Designing a minibinder against ribosomal RNA large subunit methyltransferase H

The surface that the binder covers is mostly helical. A helix near the start of the target presents aromatic and charged side chains, a later helix adds a hydrophobic stretch followed by more charges, and loops border the two. The target is ribosomal RNA large subunit methyltransferase H from an unclassified bacterium, possibly just one domain of it, and the binder has 69 residues.

Target sequence: MKIKILLVGKPTNPHYAALAQEYCRRIGRYLDIALETVPAQKLDQPVGHVRSQEAQRLLAKIEAKEWCVALDRTGVCLDSQQLAKKMNGWLQSGQRPLCFVIGGPIGLDEQVLHRADEKLALSAFTLAHELALVVLLEQLYRAFTLLRGEKYHK

Starting binder: SEESEESEENEELFRILIRLFVKDIGMSEEEAEALVAEVREEYGDEEGISVLIRIFVELLEARGDDASY

A model of the two together, with the target as the first chain:
Amino acid sequence: MKIKILLVGKPTNPHYAALAQEYCRRIGRYLDIALETVPAQKLDQPVGHVRSQEAQRLLAKIEAKEWCVALDRTGVCLDSQQLAKKMNGWLQSGQRPLCFVIGGPIGLDEQVLHRADEKLALSAFTLAHELALVVLLEQLYRAFTLLRGEKYHK
Amino acid sequence: SEESEESEENEELFRILIRLFVKDIGMSEEEAEALVAEVREEYGDEEGISVLIRIFVELLEARGDDASY
């Protein structure tokens, strides 16, 4: 089982990048995880064009066999126990690689949402895309610790 | 050792969180340090980092701005 996080644009905030790297390291103790990016489109063009160009780049990197989870505010918002149960289902029955997709500043186009097998919301509010990466990774890590029954006794 | 390296990495992550609270939330450095210390004492290092990330997100949402765009 492998997890791919597909993000529009390279992280530019060094603090968010450091937090994301730490949680990728922690998750890597359980399974292979990779962060991949596609180029962001310059925002000096019409919003519809920017969103469509980024969608085409994302779609080219999503393999047909991958189970695709799009991060979108209209998705299902799960607490930690619900996410752990969802992860358990993916790990046991799917056997398909997971691909989480995070859009750029203007969000994901309908083409990507249509391709997605599921939609997940990280909170009731829209998060900036670099922070969404950190929050996703933290929530996935917590879900893995719940599944494995691991505890950091303090 | 591994424990020493994890402790140093955790310290760096807490410093990063202090800077995020100061820069993006507008806390004074003293307020951010006190918050981080309190969370570390109550939850420990690993869970404390997670708790602080959640607090940071809640504070950003309460302000209702797009500070990270």
């Amino acid at each position: 089982m492998k997890i791919k996080i597909l993000l529009v644009g390279k992280p530019t905030n060094p603090h968010y990048a450091a937090l994301a790297q730490e949680y990728c390291r922690r998750i890597g103790r359980y399974l292979d995880i990779a962060l991949e990016t596609v180029p962001a489109q310059k925002l000096d063009q019409p919003v519809g064009h920017v969103r469509s160009q980024e969608a085409q780049r994302l779609l080219a990197k999503i393999e047909a066999k991958e189970w695709c989870v799009a991060l979108d505010r209209t998705g299902v918002c799960l607490d930690s126990q619900q996410l752990a149960k969802k992860m358990n289902g993916w790990l046991q029955s799917g056997q398909r690689p997971l691909c989480f997709v995070i859009g750029g500043p203007i969000g994901l186009d309908e083409q990507v949402l249509h391709r997605a097998d599921e939609k997940l919301a990280l909170s009731a509010f829209t998060l900036a895309h670099e922070l969404a990466l950190v929050v996703l990774l933290e929530q996935l890590y917590r879900a893995f610790t719940l599944l494995r029954g691991e505890k950091y006794h303090k | 050792s591994e424990e020493s390296e994890e402790s140093e990495e955790n310290e760096e992550l807490f410093r990063i969180l202090i800077r995020l609270f100061v820069k993006d939330i507008g806390m004074s450095e003293e307020e951010a340090e006190a918050l981080v210390a309190e969370v570390r004492e109550e939850y420990g290092d690993e869970e404390g980092i997670s708790v602080l990330i959640r607090i940071f997100v809640e504070l950003l949402e309460a302000r209702g701005d797009d500070a990270s765009y």

No structure or outcome here is measured in a lab: a model predicts each complex, and its score for the interface decides each effect.

At the start, the binder's first helix lays Leu13, Ile16 and Leu20 along the target's Glu22, His15 and Tyr16. Its third helix, from Glu46 to Glu61, reaches from the target's Arg26 and Arg142 across Tyr23, Glu138 and Leu131 to Phe125. Each round makes one or more swaps in the incumbent, the best binder so far, and compares the result with it.

Round 1 tries Val57Pro/Glu61Arg, and the modelled interaction gets weaker. Pro57 keeps valine's contact with the target's Leu131 and adds Phe125. Arg61 still rests on Phe125 but lacks glutamate's hydrogen bond to the target's Ser123. Proline may also strain the third helix, since it has no backbone hydrogen to donate, so either swap could be responsible.

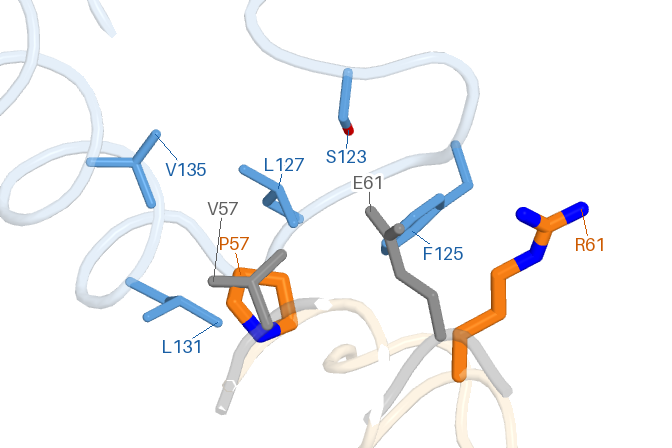
Val57Pro/Glu61Arg near the target's Ser123, Phe125 and Leu131, with old side chains in gray, new ones in orange and target residues in blue. These views use one predicted model apiece and draw its polar contacts as dashes; the description keeps to bonds found in a majority of the models.

Round 2, Leu13Phe/Ile53Val, is expected to hurt badly. In the incumbent, Leu13 lies against the target's Glu22, and Ile53 against its Tyr23 and Val134. The model cannot place the variant reliably, so there are no new contacts to read. A bulky ring at 13 and reduced hydrophobic packing at 53 are both plausible causes.

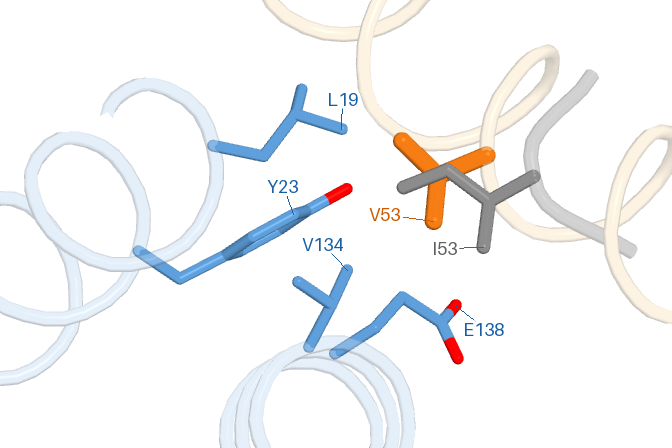
Ile53Val with the target's Leu19, Tyr23, Val134 and Glu138.

Round 3 makes Ser68Thr, which is inferior by the score. Neither side chain, in a loop at the binder's tail, has a lasting contact with the target. Elsewhere, hydrogen bonds to the target's Tyr141 and Ser123 disappear, but the contacts do not explain how this swap would cause that.

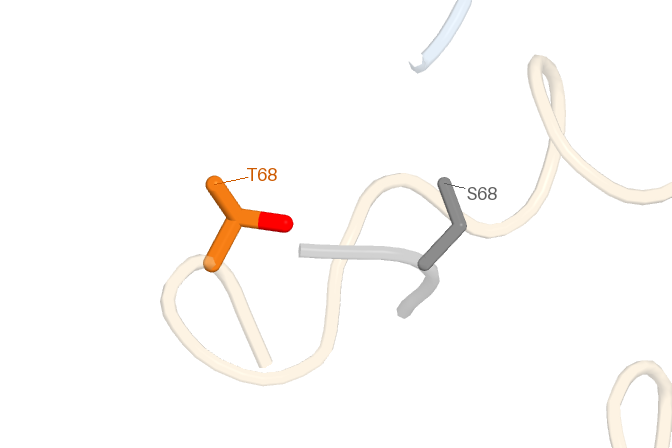
Ser68Thr, with the old binder laid onto the new pose and no target residue near enough to draw.

In round 4, Ile49Glu is expected to reduce affinity. Isoleucine packs against the target's Tyr23, whereas glutamate hydrogen-bonds to it and forms a salt bridge with Arg26. Meanwhile the binder's Glu46 and Glu47 lose their bridges to the target's Arg26 and Arg142. The new charge seems to compete with an existing one, at the price of a nonpolar contact.

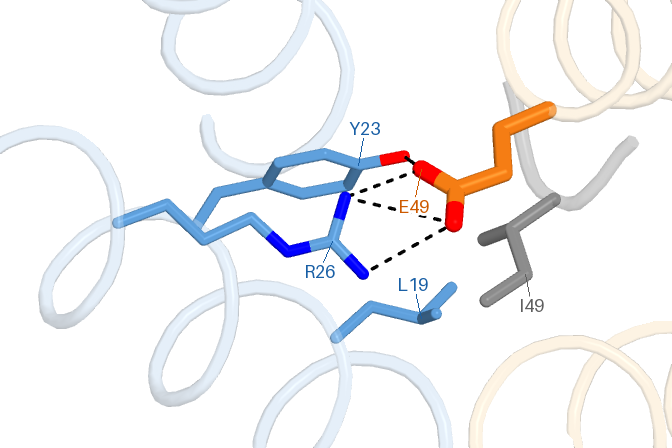
Ile49Glu beside the target's Leu19, Tyr23 and Arg26.

With Ser50Tyr in round 5, the design is expected to be a weaker binder. The small serine sits against the target's Glu138 and hydrogen-bonds to both it and Tyr23. With tyrosine, the binder's placement becomes uncertain, probably because the ring does not fit where the two proteins approach so closely.

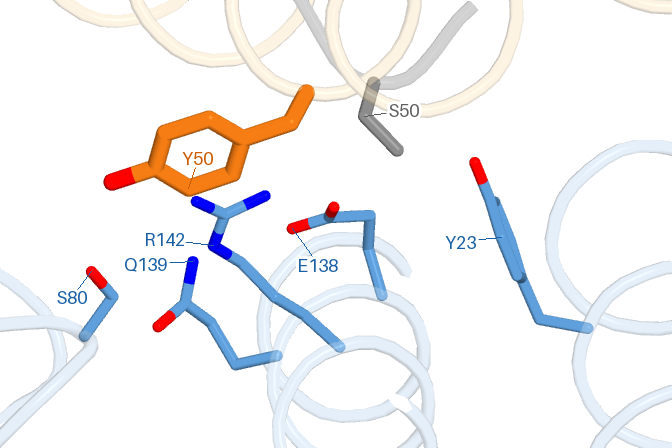
Ser50Tyr among the target's Tyr23, Glu138, Gln139 and Arg142.

Round 6 brings Leu13Arg/Glu61Ser, and the modelled interaction gets much weaker. The swaps replace the leucine on the target's Glu22 and the glutamate that meets its Ser123 and Phe125. Arginine might seem a natural partner for Glu22, but no dependable complex emerges to show such a pairing, and the two effects cannot be separated.

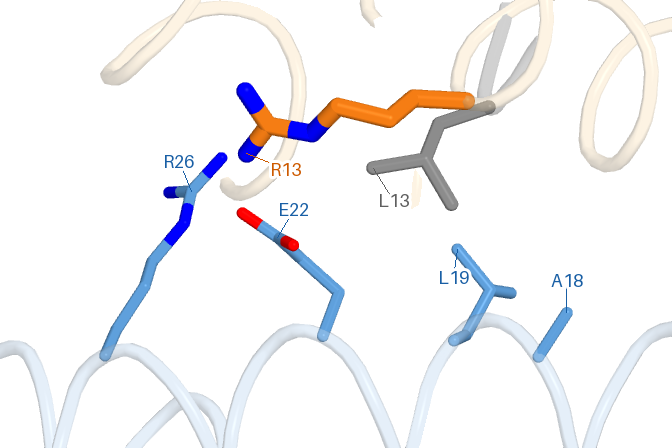
Leu13Arg, laid onto the earlier design's pose, near the target's Ala18, Leu19, Glu22 and Arg26.

Round 7 tests Arg19Met/Leu60Met, a pair that is expected to hurt. The old side chains only graze the target's His15 and Leu131 respectively, and the methionines pack against them properly. However, the binder shifts, losing the salt bridge from its Glu46 to the target's Arg26 and the hydrogen bond from its Ser50 to Tyr23. These losses may outweigh the local gains.

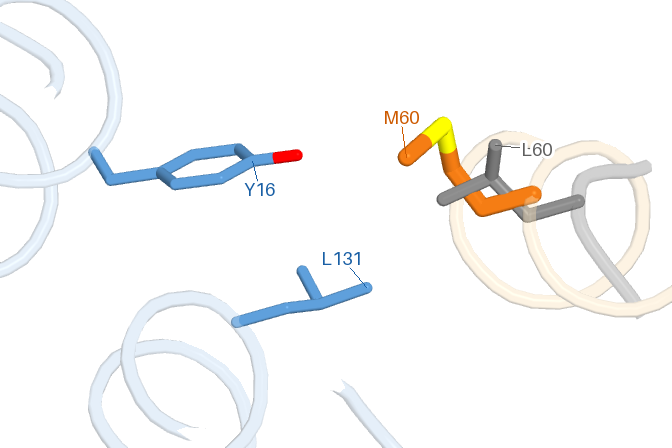
Leu60Met next to the target's Tyr16 and Leu131.

In round 8, Leu13Gln/Arg54Gln is far inferior by the score. Besides the leucine against the target's Glu22, this removes an arginine that forms a salt bridge with the target's Glu138 while lying against the like-charged Arg142. The variant has no trustworthy docking arrangement. Losing either the nonpolar side chain or the bridge could account for that.

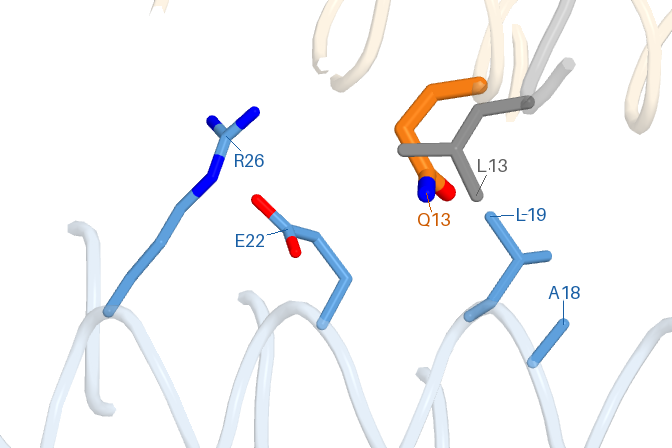
Leu13Gln with the target's Ala18, Leu19, Glu22 and Arg26.

Round 9 makes Arg19Glu, which is expected to enhance affinity. Where arginine hardly reaches the target's His15, glutamate packs against it and forms a hydrogen bond. The binder's Glu6 also gains a salt bridge to the target's Arg29. An acid plausibly suits histidine, whose ring can donate a hydrogen bond and sometimes carries positive charge. This design becomes the incumbent.

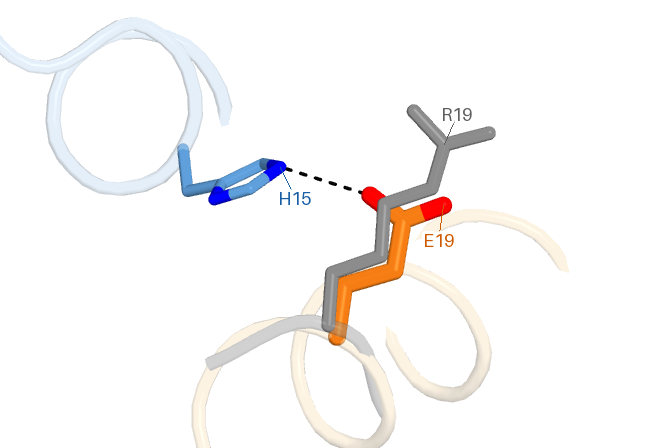
Arg19Glu beside the target's His15.

With Glu12Met in round 10, the modelled interaction gets weaker. Neither residue touches the target consistently, and no other contact changes, so the interface offers no explanation.

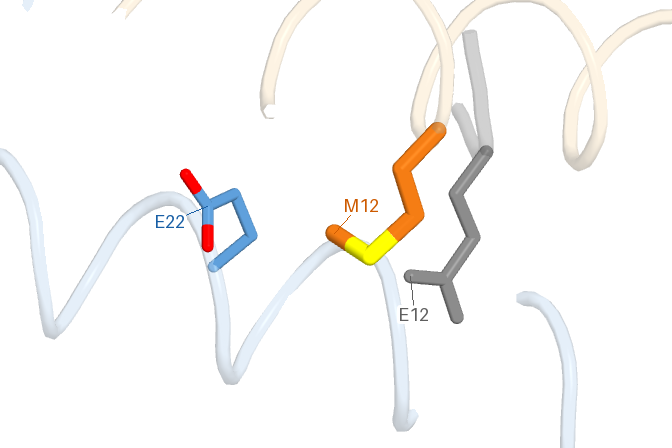
Glu12Met and the target's Glu22.

Round 11 tries Leu13Tyr/Ile16Leu, and the result is expected to be a far weaker binder. In the incumbent, Leu13 rests on the target's Leu19 and Glu22, and Ile16 on its His15. The model finds no convincing position for the variant. A second failure involving a ring at 13 suggests crowding, though Leu16 may contribute.

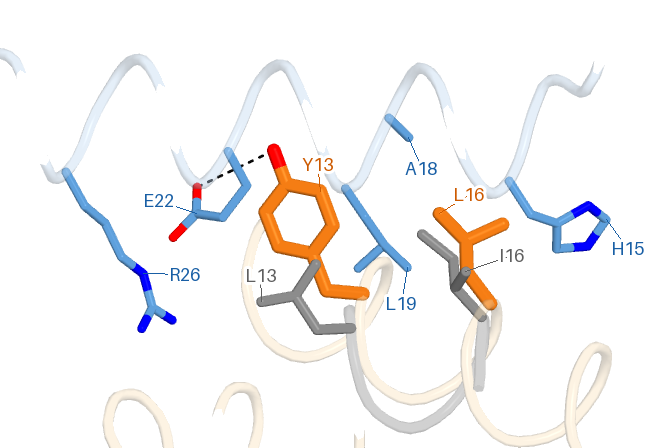
Leu13Tyr/Ile16Leu facing the target's His15, Ala18, Leu19 and Glu22.

Round 12, Ile16Ser/Leu60Met, is expected to help greatly. Ser16 keeps isoleucine's contact with the target's His15 and adds a hydrogen bond to it, while the binder's Glu19 gives up its own. The binder's Asp24 gains a hydrogen bond to the target's Tyr16. Met60 only brushes the target's Leu131, much as leucine does. The contacts point toward the small polar serine, but neither swap is tested alone, and both enter the incumbent.

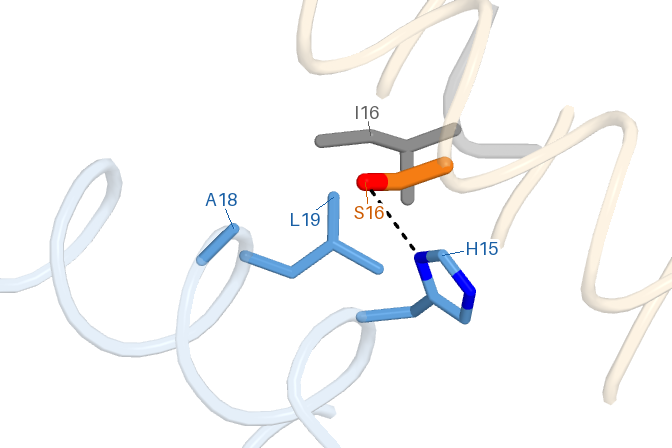
Ile16Ser near the target's His15, Ala18 and Leu19.

In round 13, Ile49Val leaves the score about level. Valine packs against the target's Tyr23 just as isoleucine does. Taken with the glutamate of round 4, this suggests that nonpolar character matters more here than exact size. The incumbent keeps Ile49.

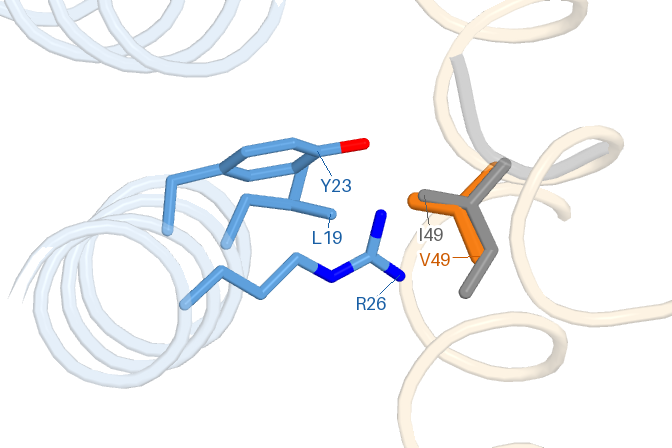
Ile49Val with the target's Leu19, Tyr23 and Arg26.

Round 14 makes Phe56Lys/Glu61Asp and is expected to reduce affinity. Phenylalanine covers the target's Tyr16 and Leu131, while lysine offers only a hydrogen bond to Tyr16. Asp61 stays against the target's Phe125, like the glutamate it replaces. The likelier cost is putting a charge in place of hydrophobic packing at 56.

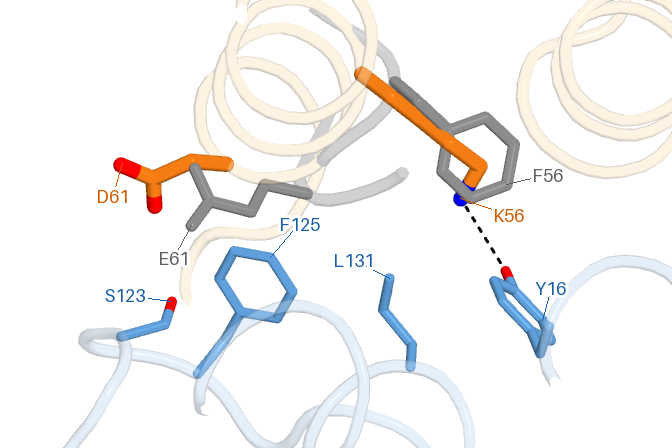
Phe56Lys/Glu61Asp near the target's Tyr16, Ser123, Phe125 and Leu131.

Round 15 tests Glu61Asp/Asp66Gly, with no real change in predicted affinity. The shorter acid again reaches the target's Phe125, and position 66 stays out of steady contact either way. That Asp61 is tolerated here supports blaming the lysine in round 14. The incumbent stands.

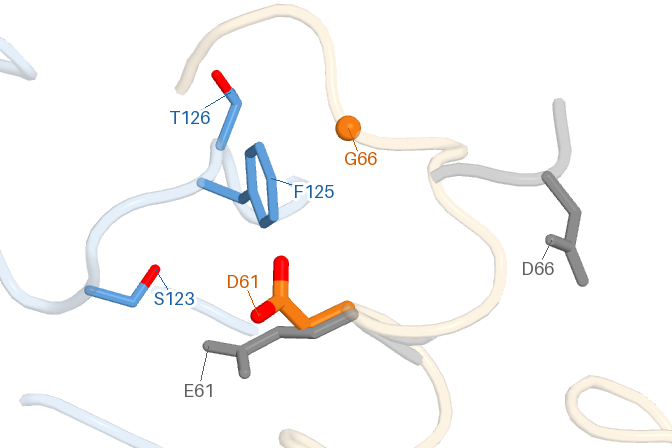
Glu61Asp/Asp66Gly with the target's Ser123, Phe125 and Thr126.

In round 16, Lys23Gln/Phe56Leu is expected to neither help nor hurt. Gln23 skims the target's Asn13 and His15, where lysine has no stable contact. Leu56 retains phenylalanine's contact with the target's Tyr16 but not with Leu131, and other contacts are both gained and lost. A ring seems dispensable at 56, though neither swap is kept from this round.

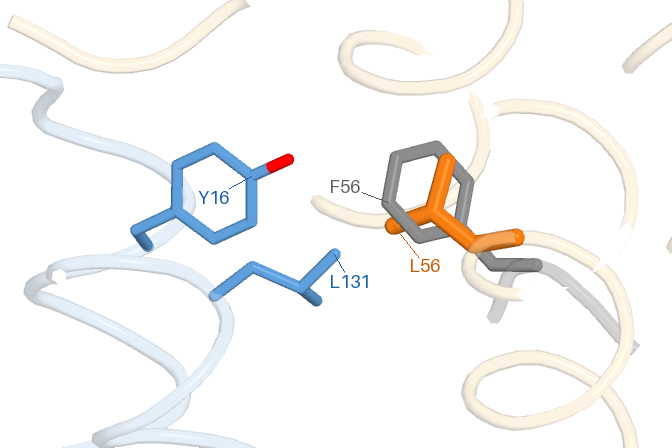
Phe56Leu beside the target's Tyr16 and Leu131.

Round 17 tries Leu13Met/Phe56Leu, and the modelled interaction gets stronger. Leu13 touches the target's Ala18, Leu19 and Glu22; methionine trades Ala18 for Tyr23. Leu56 now rests on the target's Leu131 rather than Tyr16. The binder's Glu6 and Asn10 gain a salt bridge and a hydrogen bond, respectively, to the target's Arg26, although Ser16 loses its hydrogen bond to His15.

Since Leu56 belongs to a neutral pair in round 16, methionine is the likelier contributor, though it is not isolated. Its flexible, unbranched, nonpolar chain may fit where rings and polar groups do not. Both swaps pass into the incumbent.

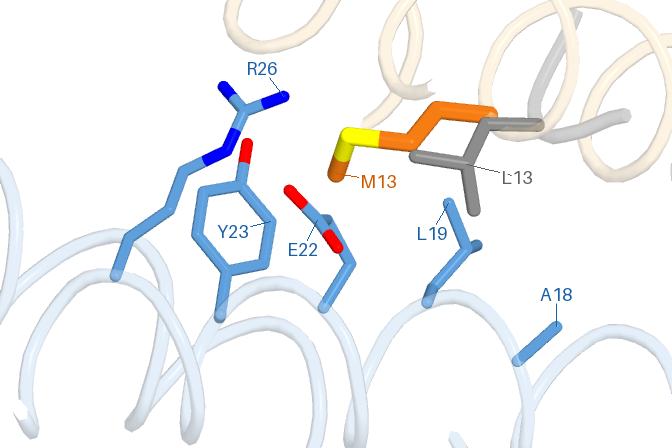
Leu13Met among the target's Ala18, Leu19, Glu22 and Tyr23.

With Leu17Phe/Asp24Gly in round 18, the design is expected to bind far more weakly. In the incumbent, Leu17 packs against the target's Leu19, and Asp24 hydrogen-bonds to its Tyr16. The variant's placement is too uncertain to interpret. The ring may crowd the interface, while glycine removes that bond and may loosen the first helix.

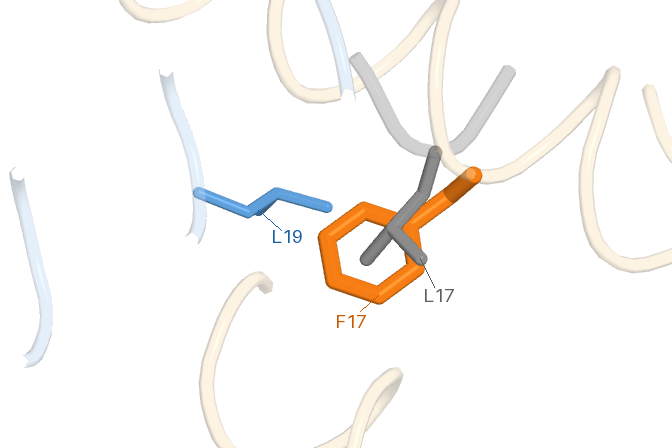
Leu17Phe next to the target's Leu19.

Round 19, Glu3Lys/Glu19Phe, scores about the same as the incumbent. Position 3 has no regular contact with the target, and Phe19 lies against the target's His15 as glutamate does. With Glu19 no longer hydrogen-bonding there, the acid appears replaceable by a ring. The incumbent is unchanged.

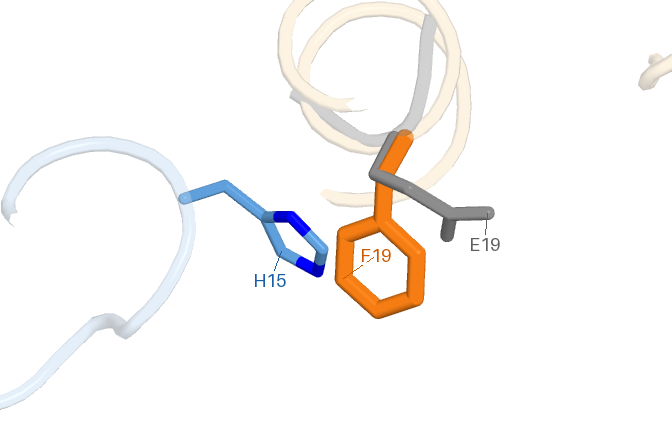
Glu19Phe beside the target's His15.

The best design overall is the one from round 17, carrying Leu13Met/Ile16Ser/Arg19Glu/Phe56Leu/Leu60Met. It is far superior to the start by the score, and its interface is predicted with confidence.

Final binder: SEESEESEENEEMFRSLIELFVKDIGMSEEEAEALVAEVREEYGDEEGISVLIRILVELMEARGDDASY

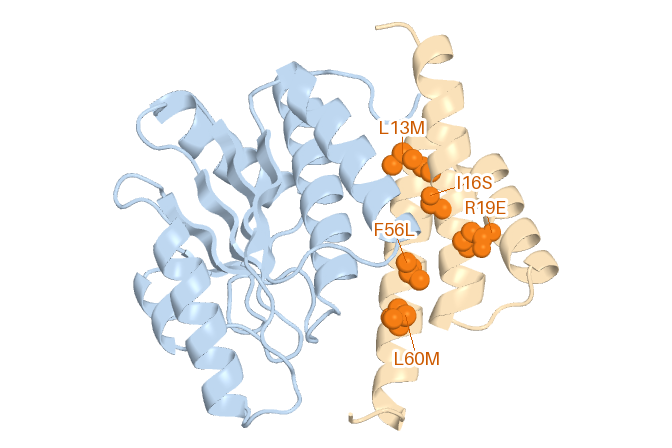
The whole final complex, with the target in pale blue, the binder in pale orange and side chains that differ from the start as orange spheres.

Against this target, the predictions favor a nonpolar core held by two helices. On the binder's first helix, that means flexible Met13 against the target's Leu19, Glu22 and Tyr23, with Leu17 and Leu20 continuing along Leu19, His15 and Tyr16. On the third, it means isoleucine or valine at 49, Ile53 against the target's Tyr23 and Val134, and hydrophobic side chains at 56, 57 and 60 around its Leu131.

Around that core, the predictions favor well-placed polar groups. Near the target's His15 and Tyr16, the binder carries a small serine at 16, glutamate rather than arginine at 19, and Asp24 as a hydrogen-bond partner. Its Glu6, Glu46 and Glu47 pair with the target's Arg25, Arg26, Arg29 and Arg142, although those pairings are never tested by direct swaps. The small Ser50 hydrogen-bonds to the target's Glu138, and either acid seems acceptable at 61 beside its Phe125.

The clearest things to avoid, by these predictions, are a charge like glutamate at binder position 49 and a large ring at 50. Rings or polar side chains at 13, lysine at 56, proline at 57, phenylalanine at 17 and glycine at 24 are also disfavored, though each is seen only alongside another swap.